# Substitutions at the interface of a minibinder and a hydrogenase system regulator

The starting design was a 76-residue minibinder modelled against a putative iron-only hydrogenase system regulator from Bacillota.

Target sequence: MEDEKRLGIVGIFVEDLEQADGVNDVIHESSSIVVARMGIPYKEREVSVISLLVDGTADEINALTGSLGRIPSVSVKSMLRKDK

Starting design: DRVEERMAELLGEALLRAYAASDEEAARIVREYANKFKALLGTGPIEPVLVRRGKDWVAFIYDPDTDVVRAIRISQ

Structure prediction before any mutation:
């Protein structure tokens, strides 16, 4: 198994709602590895929180998080685990 | 921020459980976590939860007025 797919959680914090379309575009470009999505607007902190469950190679997941991290006012955190 | 970290943890738990469950159980999980977010944040609606099922998606839509989750299958 040369390119092991991994389950991961990607947390996305969007502080500027004008960036929402760009965030959605990046997620769409990686739709092949996204297996679940949930989002909650947190109006009191003026942030939208999006969580993705991804199943992809490390390179695929890093491409997604790298692209998201380049968007102004967007913070990204990820946790990857080895799937059984 | 501690609240934001807790939100990310709860969202991750919800997604992992819903992805692994049947559609019936996933609907109950989505309802459970929607109520946890209301209690934690004091906020109302969540966006539809999207879960991959093979080539299809299922959207779980929580209605905060009725406290009911509807599941809608979306073919690709």
């Amino acid at each position: 198994m040369e390119d092991e797919k991994r389950l991961g959680i990607v947390g996305i914090f969007v502080e500027d709602l004008e960036q929402a379309d760009g965030v959605n575009d990046v997620i769409h470009e990686s739709s092949s590895i996204v297996v679940a999505r949930m989002g909650i607007p947190y109006k009191e902190r003026e942030v939208s929180v999006i969580s993705l469950l991804v199943d992809g190679t490390a390179d695929e997941i890093n491409a997604l998080t790298g692209s998201l991290g380049r968007i102004p006012s967007v913070s990204v955190k990820s946790m990857l685990r080895k799937d059984k | 921020d501690r609240v934001e970290e807790r939100m990310a943890e709860l969202l991750g738990e919800a997604l992992l459980r819903a992805y692994a469950a049947s559609d019936e159980e996933a609907a109950r999980i989505v309802r459970e976590y929607a109520n946890k977010f209301k209690a934690l944040l004091g906020t109302g609606p969540i966006e539809p939860v999207l879960v991959r099922r093979g080539k299809d998606w299922v959207a779980f839509i929580y209605d905060p007025d009725t406290d009911v989750v509807r599941a809608i299958r979306i073919s690709q």

Binder helix 1 lay across the target's strands, with M7, L11, L15 and Y19 facing a largely hydrophobic surface. Helix 2 met target M38, I40 and Y42, while strand 1 and the preceding loop formed backbone hydrogen bonds with target V35, R37 and G39.

All structures were computed, and effects on binding were predicted from them rather than measured. Each round was compared with the parent sequence, the best design up to that point. Residues belong to the binder unless marked as the target's.

## The interface rim

Round 1 made W57→M in strand 2, where tryptophan had rested on target V34 and V35. The complex was predicted to form about as readily, and the parent sequence was retained. Methionine made no stable contact and E47 lost its hold on target G39, suggesting that these contacts were dispensable.

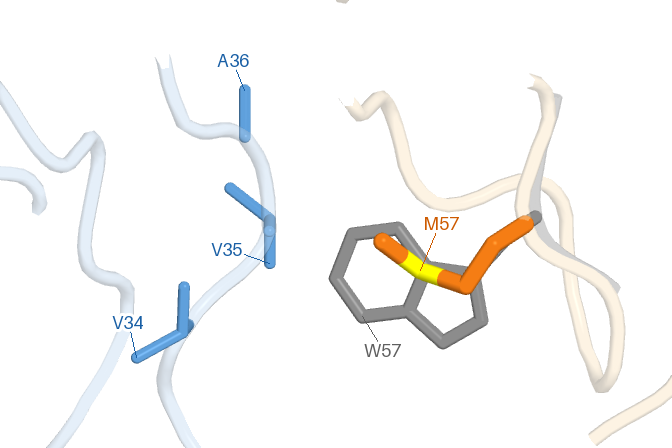
W57→M near target V34, V35 and A36, with the old side chain gray, the new one orange and target residues blue. The close-ups each come from a single predicted structure, whose polar contacts are dashed; the text counts only contacts that most of the models share.

Round 2 combined L16→H and E47→L. In helix 1, L16 had touched target L53, while loop residue E47 had bonded through its backbone to target G39. The pair made the predicted interaction far weaker and was dropped. No reliable pose emerged, and neither substitution could be blamed alone.

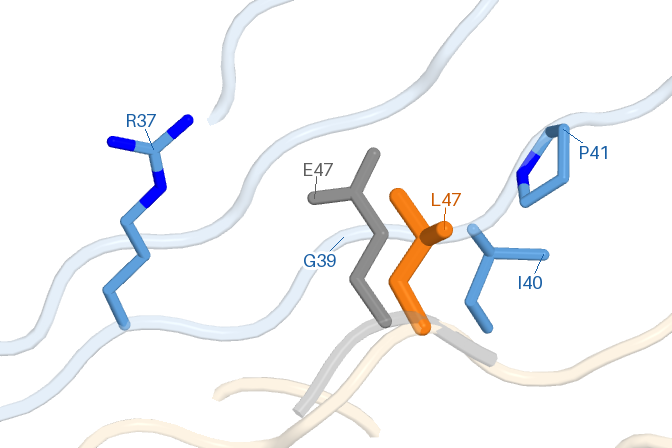
E47→L near target R37, G39, I40 and P41.

## The helices and the target's sheet

Round 3 paired L11→R with I46→K. L11 had contacted target M38, I40 and S51, and loop residue I46 had met target I40. Binding was expected to be greatly reduced. The variant could not be placed with confidence, plausibly because both substitutions brought charge to a hydrophobic patch.

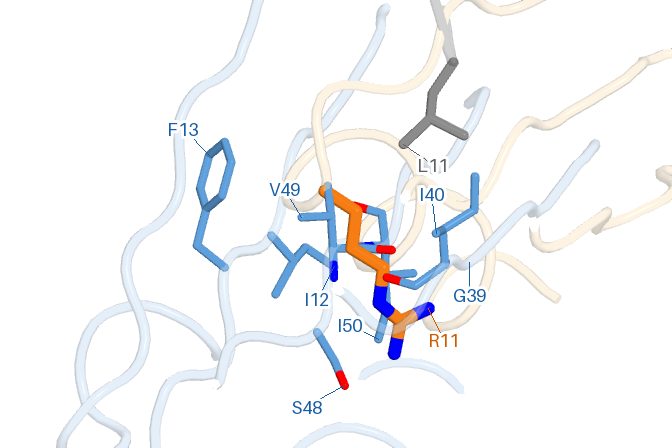
L11→R, overlaid on the earlier pose, near target F13, I40 and V49.

Round 4 introduced V3→W, L15→V and E47→Y. V3 had grazed target Y42, E47 had bonded to target G39, and L15 had nestled among target A36, R37, M38, S51, L52 and L53. Against the parent sequence, the set lost heavily on predicted binding. The pose was uncertain; a shorter, β-branched valine may have fitted the L15 site poorly, but its effect was not isolated.

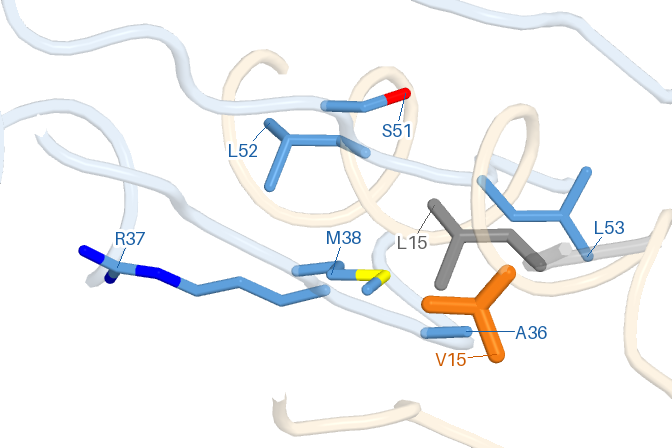
L15→V, overlaid on the earlier pose, near target A36, M38, S51 and L53.

Round 5 made A8→I, at a position without stable contacts, and L11→P, opposite target M38, I40 and S51. The prediction was strongly unfavorable. No dependable pose was obtained. Proline lacks the amide hydrogen needed within a helix and may have distorted helix 1, although isoleucine could have contributed.

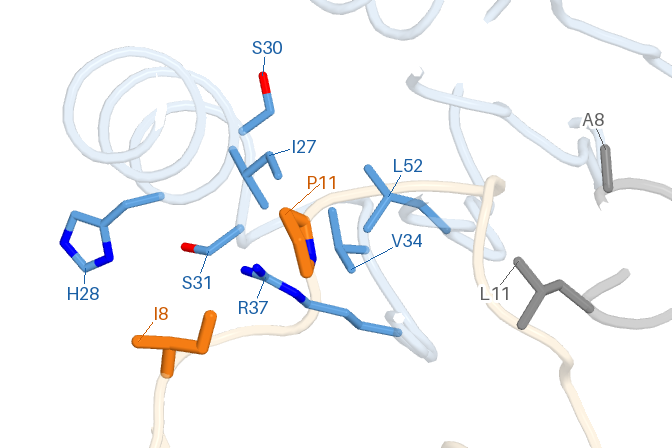
L11→P and A8→I, overlaid on the earlier pose, with target I27, S31, V34 and R37.

Round 6 made L41→I in helix 2, where leucine had leaned on target Y42. The complex was predicted to form more readily, and the substitution was carried forward. I41 kept that contact and M7 gained one with target I40, while I46 left target I40 and E47 lost its hydrogen bond to target G39. The altered branching may have adjusted local packing, but these mixed changes did not clearly explain the gain.

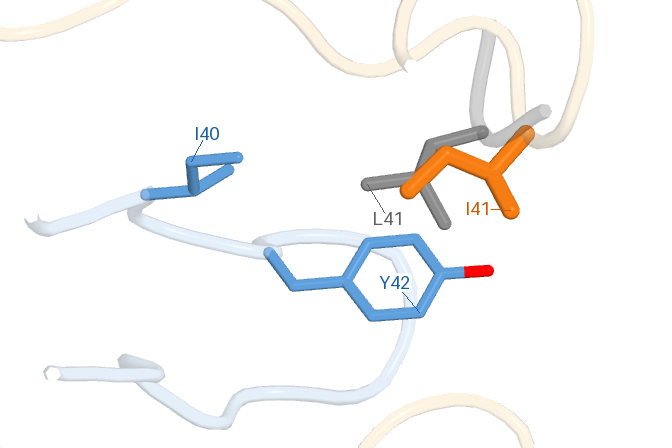
L41→I beside target I40 and Y42.

Round 7 combined L15→K, in the site between target M38 and L53, with F37→Y in helix 2, where phenylalanine had covered target M38 and I40. Relative to the parent sequence, the modelled interaction was far weaker. There was no trustworthy pose. Burying a lysine charge or a tyrosine hydroxyl could each have been costly.

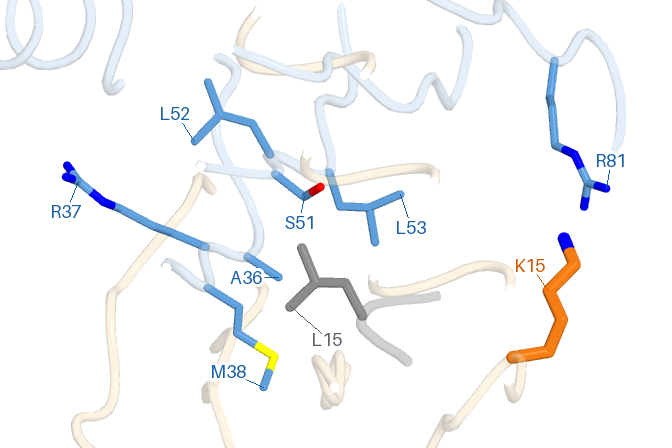
L15→K, overlaid on the earlier pose, near target A36, M38, S51 and L53.

## The paired strands and their neighbors

Round 8 introduced L15→A, R52→F and W57→Y. L15 had filled its site on the sheet, and W57 had covered target V34 and V35. In strand 1, R52 had paired with and leaned on target V35, and had hydrogen-bonded to the backbone of target S31. Predicted binding was greatly reduced. A15 only grazed target A36 and L53, F52 held target V35 but not S31, and Y57 made no lasting contact. New contacts elsewhere, including E9 with target M79, apparently could not offset the combined losses.

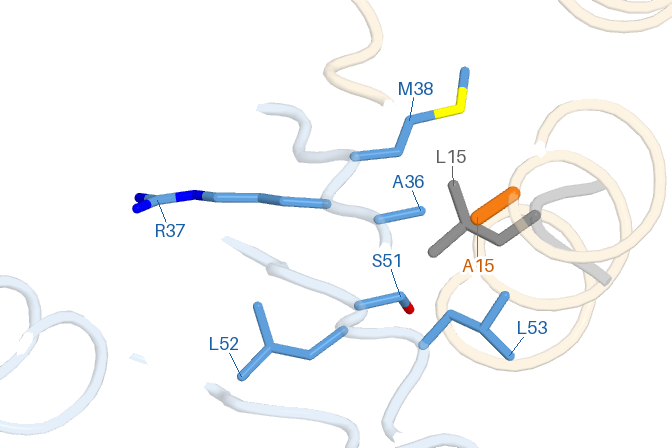
L15→A facing target A36, M38, S51 and L53.

Round 9 paired G12→M with L50→E. In helix 1, G12 had brushed target I9 and S51, while L50 had formed a backbone hydrogen bond with target R37. The pair lost to the parent sequence on predicted binding. M12 packed against target I9, and E50 kept the backbone bond. The contacts gave no explanation, though crowding beneath the helix or glutamate's lower strand propensity may have mattered.

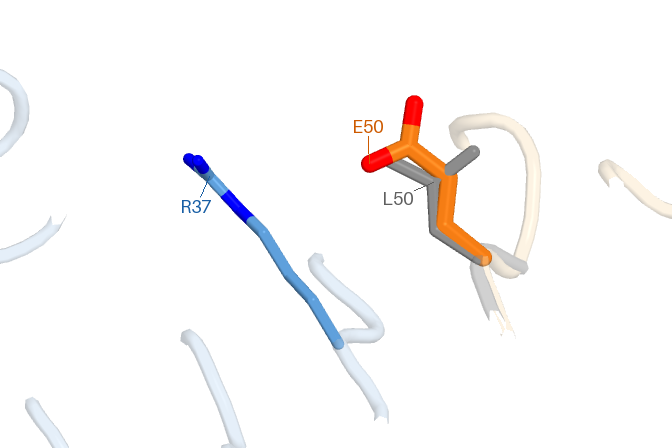
L50→E beside target R37.

Round 10 made V49→Y in strand 1, where valine had touched target M38. The computed effect was strongly unfavorable. Tyrosine met the same residue, so no lost contact accounted for the result; the ring may have been too bulky for this junction.

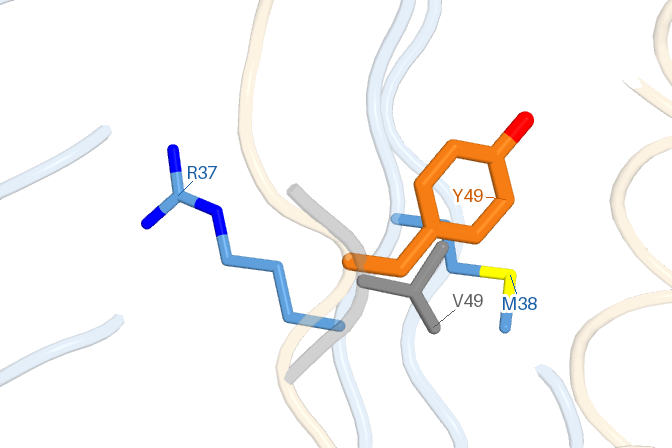
V49→Y beside target R37 and M38.

Round 11 made R52→W, replacing the arginine that engaged target S31 and V35. The complex was predicted to form far less readily. Tryptophan preserved the backbone pairing and packing with target V35, but the bond to target S31 disappeared, as did the contact of M7 with target I40. A flexible polar side chain probably suited this edge better than a rigid aromatic one.

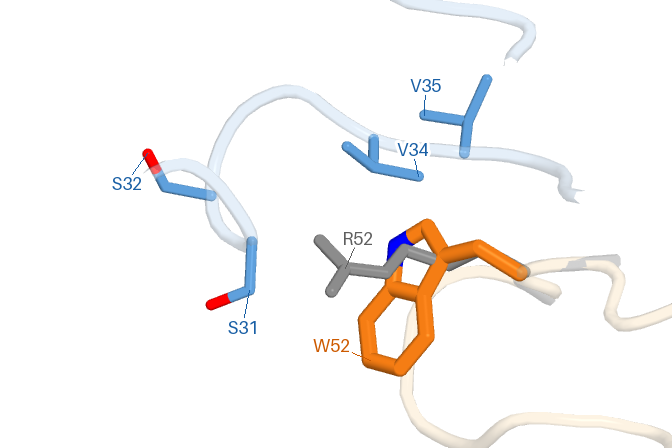
R52→W near target S31, S32, V34 and V35.

## Helix 1 and the region around target I40 to K43

Round 12 combined E4→L and A8→T. In the parent sequence both residues had touched target F13, and the A8 backbone had hydrogen-bonded to target S51. The pair made the predicted interaction stronger and was carried forward. L4 settled against target Y42, while T8 only skimmed target F13. Leucine plausibly suited this aromatic patch better than glutamate, though the substitutions were not tested separately.

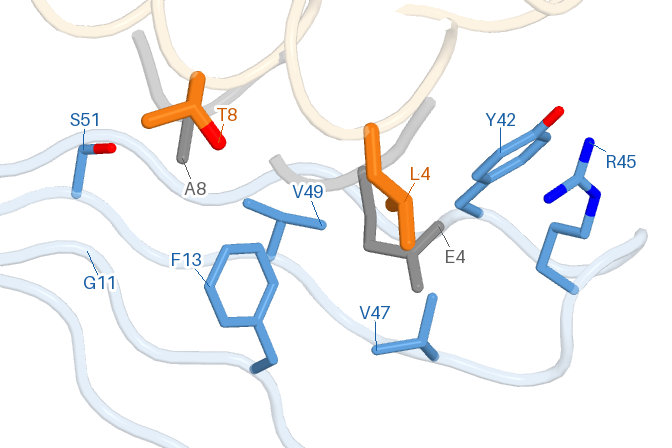
E4→L and A8→T near target F13, Y42, V49 and S51.

Round 13 made L15→Y, where leucine had bridged the target strands carrying M38 and L53. Binding was expected to be sharply reduced. No reliable pose remained. This lone substitution suggested that the site could not accommodate a large ring with a polar tip.

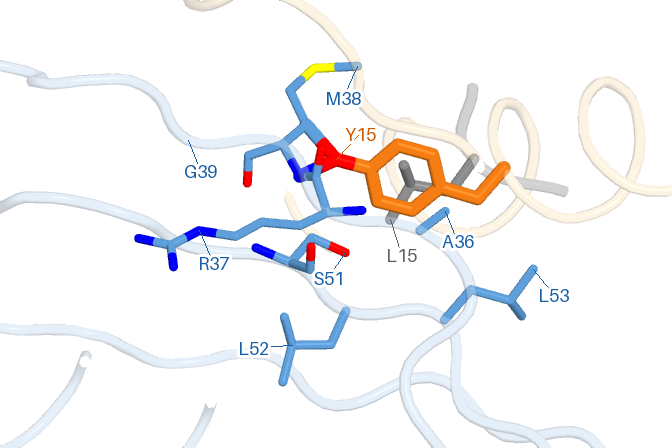
L15→Y among target A36, M38, S51 and L53.

Round 14 introduced E5→N, P45→E and S75→P. Loop residue P45 had touched target I40, whereas E5 and S75 had no persistent contacts in the parent sequence. The set won on predicted binding and was carried forward. E45 lay against target P41 and formed a salt bridge with target K43. L4 gained target F13, and I46 shifted from target P41 to target M38 and I40. The charge pair and repacked loop offered a plausible explanation, but no single substitution could be credited.

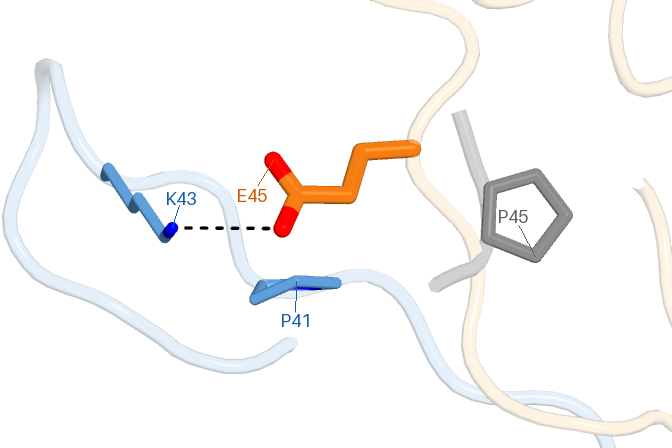
P45→E near target P41 and K43, with the old binder overlaid on the new pose.

Round 15 paired I41→N with R52→F. I41 had rested on target Y42, and R52 had engaged target V35, by then without the bond to target S31. The prediction was strongly unfavorable. N41 stayed on target Y42 and added hydrogen bonds to the backbone of target P41 and K43, while F52 retained target V35. However, M7, E45 and I46 lost packing against target V49, P41 and M38, respectively. Looser packing, another aromatic at position 52, or both may have outweighed the added bonds.

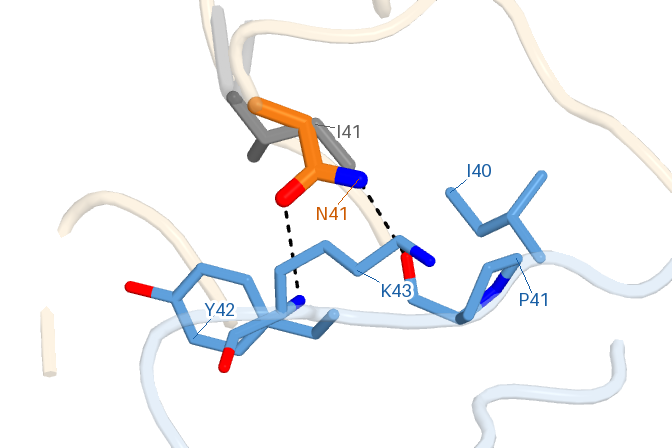
I41→N near target I40, P41, Y42 and K43.

Round 16 made I46→T, where isoleucine had contacted target M38 and I40. The complex was predicted to form about as readily, and I46 was retained. Threonine kept both contacts, suggesting that a smaller β-branched side chain sufficed in this loop.

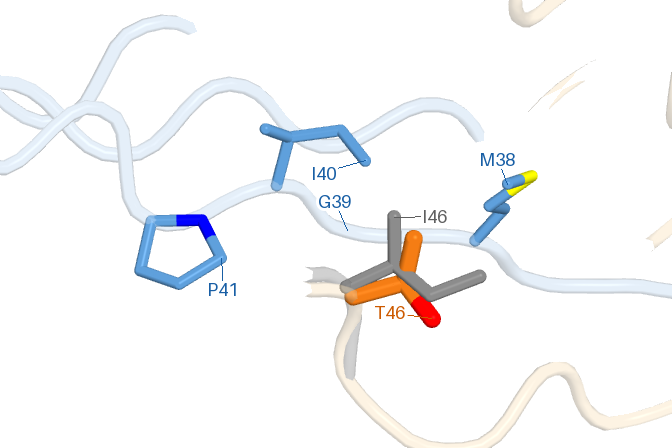
I46→T near target M38, G39, I40 and P41.

Round 17 made L11→A, trimming a side chain that had reached target M38, I40, V49 and S51. The modelled interaction was neither clearly stronger nor weaker, and L11 was retained. Alanine only brushed target M38, I40 and S51; E45 and I46 lost some packing, and N5 gained a hydrogen bond to target K77. Leucine's bulk thus seemed dispensable here, so the earlier losses more likely reflected charge, proline or the accompanying substitutions.

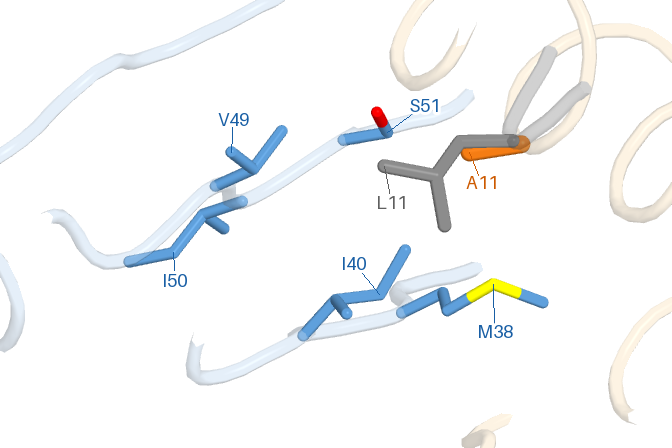
L11→A facing target M38, I40, V49 and S51.

## The whole interface

The best design came from round 14 and carried E4→L, E5→N, A8→T, L41→I, P45→E and S75→P. Its predicted binding was far better than that of the starting design, and its interface was modelled with confidence.

Final design: DRVLNRMTELLGEALLRAYAASDEEAARIVREYANKFKALIGTGEIEPVLVRRGKDWVAFIYDPDTDVVRAIRIPQ

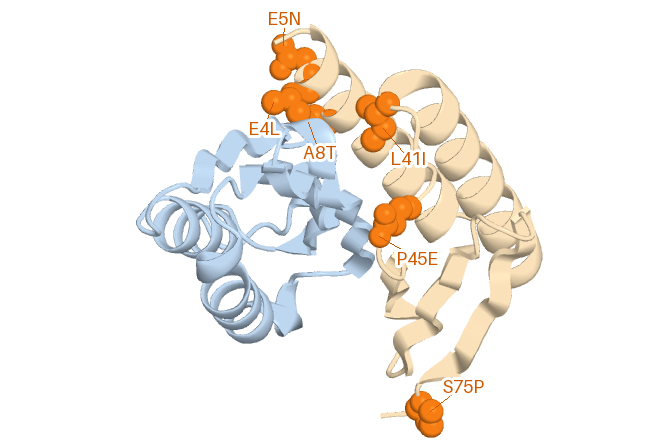
The final complex, with the target pale blue, the binder pale orange and side chains that differ from the start as orange spheres.

The predictions favored a hydrophobic helical face over the target's sheet, centered on leucine at position 15. Every variant that replaced it fared far worse, although only tyrosine was tested alone. Nonpolar L4, M7, F37 and I41 covered the patch formed by target F13, M38, I40 and Y42, and the preferred loop placed an acidic residue at position 45 beside target K43. Along the target's strand edge, the favored design kept backbone pairing through positions 47, 50 and 52, with compact valine at 49 and arginine at 52.

Smaller residues were tolerated at positions 11, 46 and 57. The predictions disfavored aromatic replacements at 15, 49 and 52, as well as combinations that put charge on the hydrophobic face or proline within helix 1.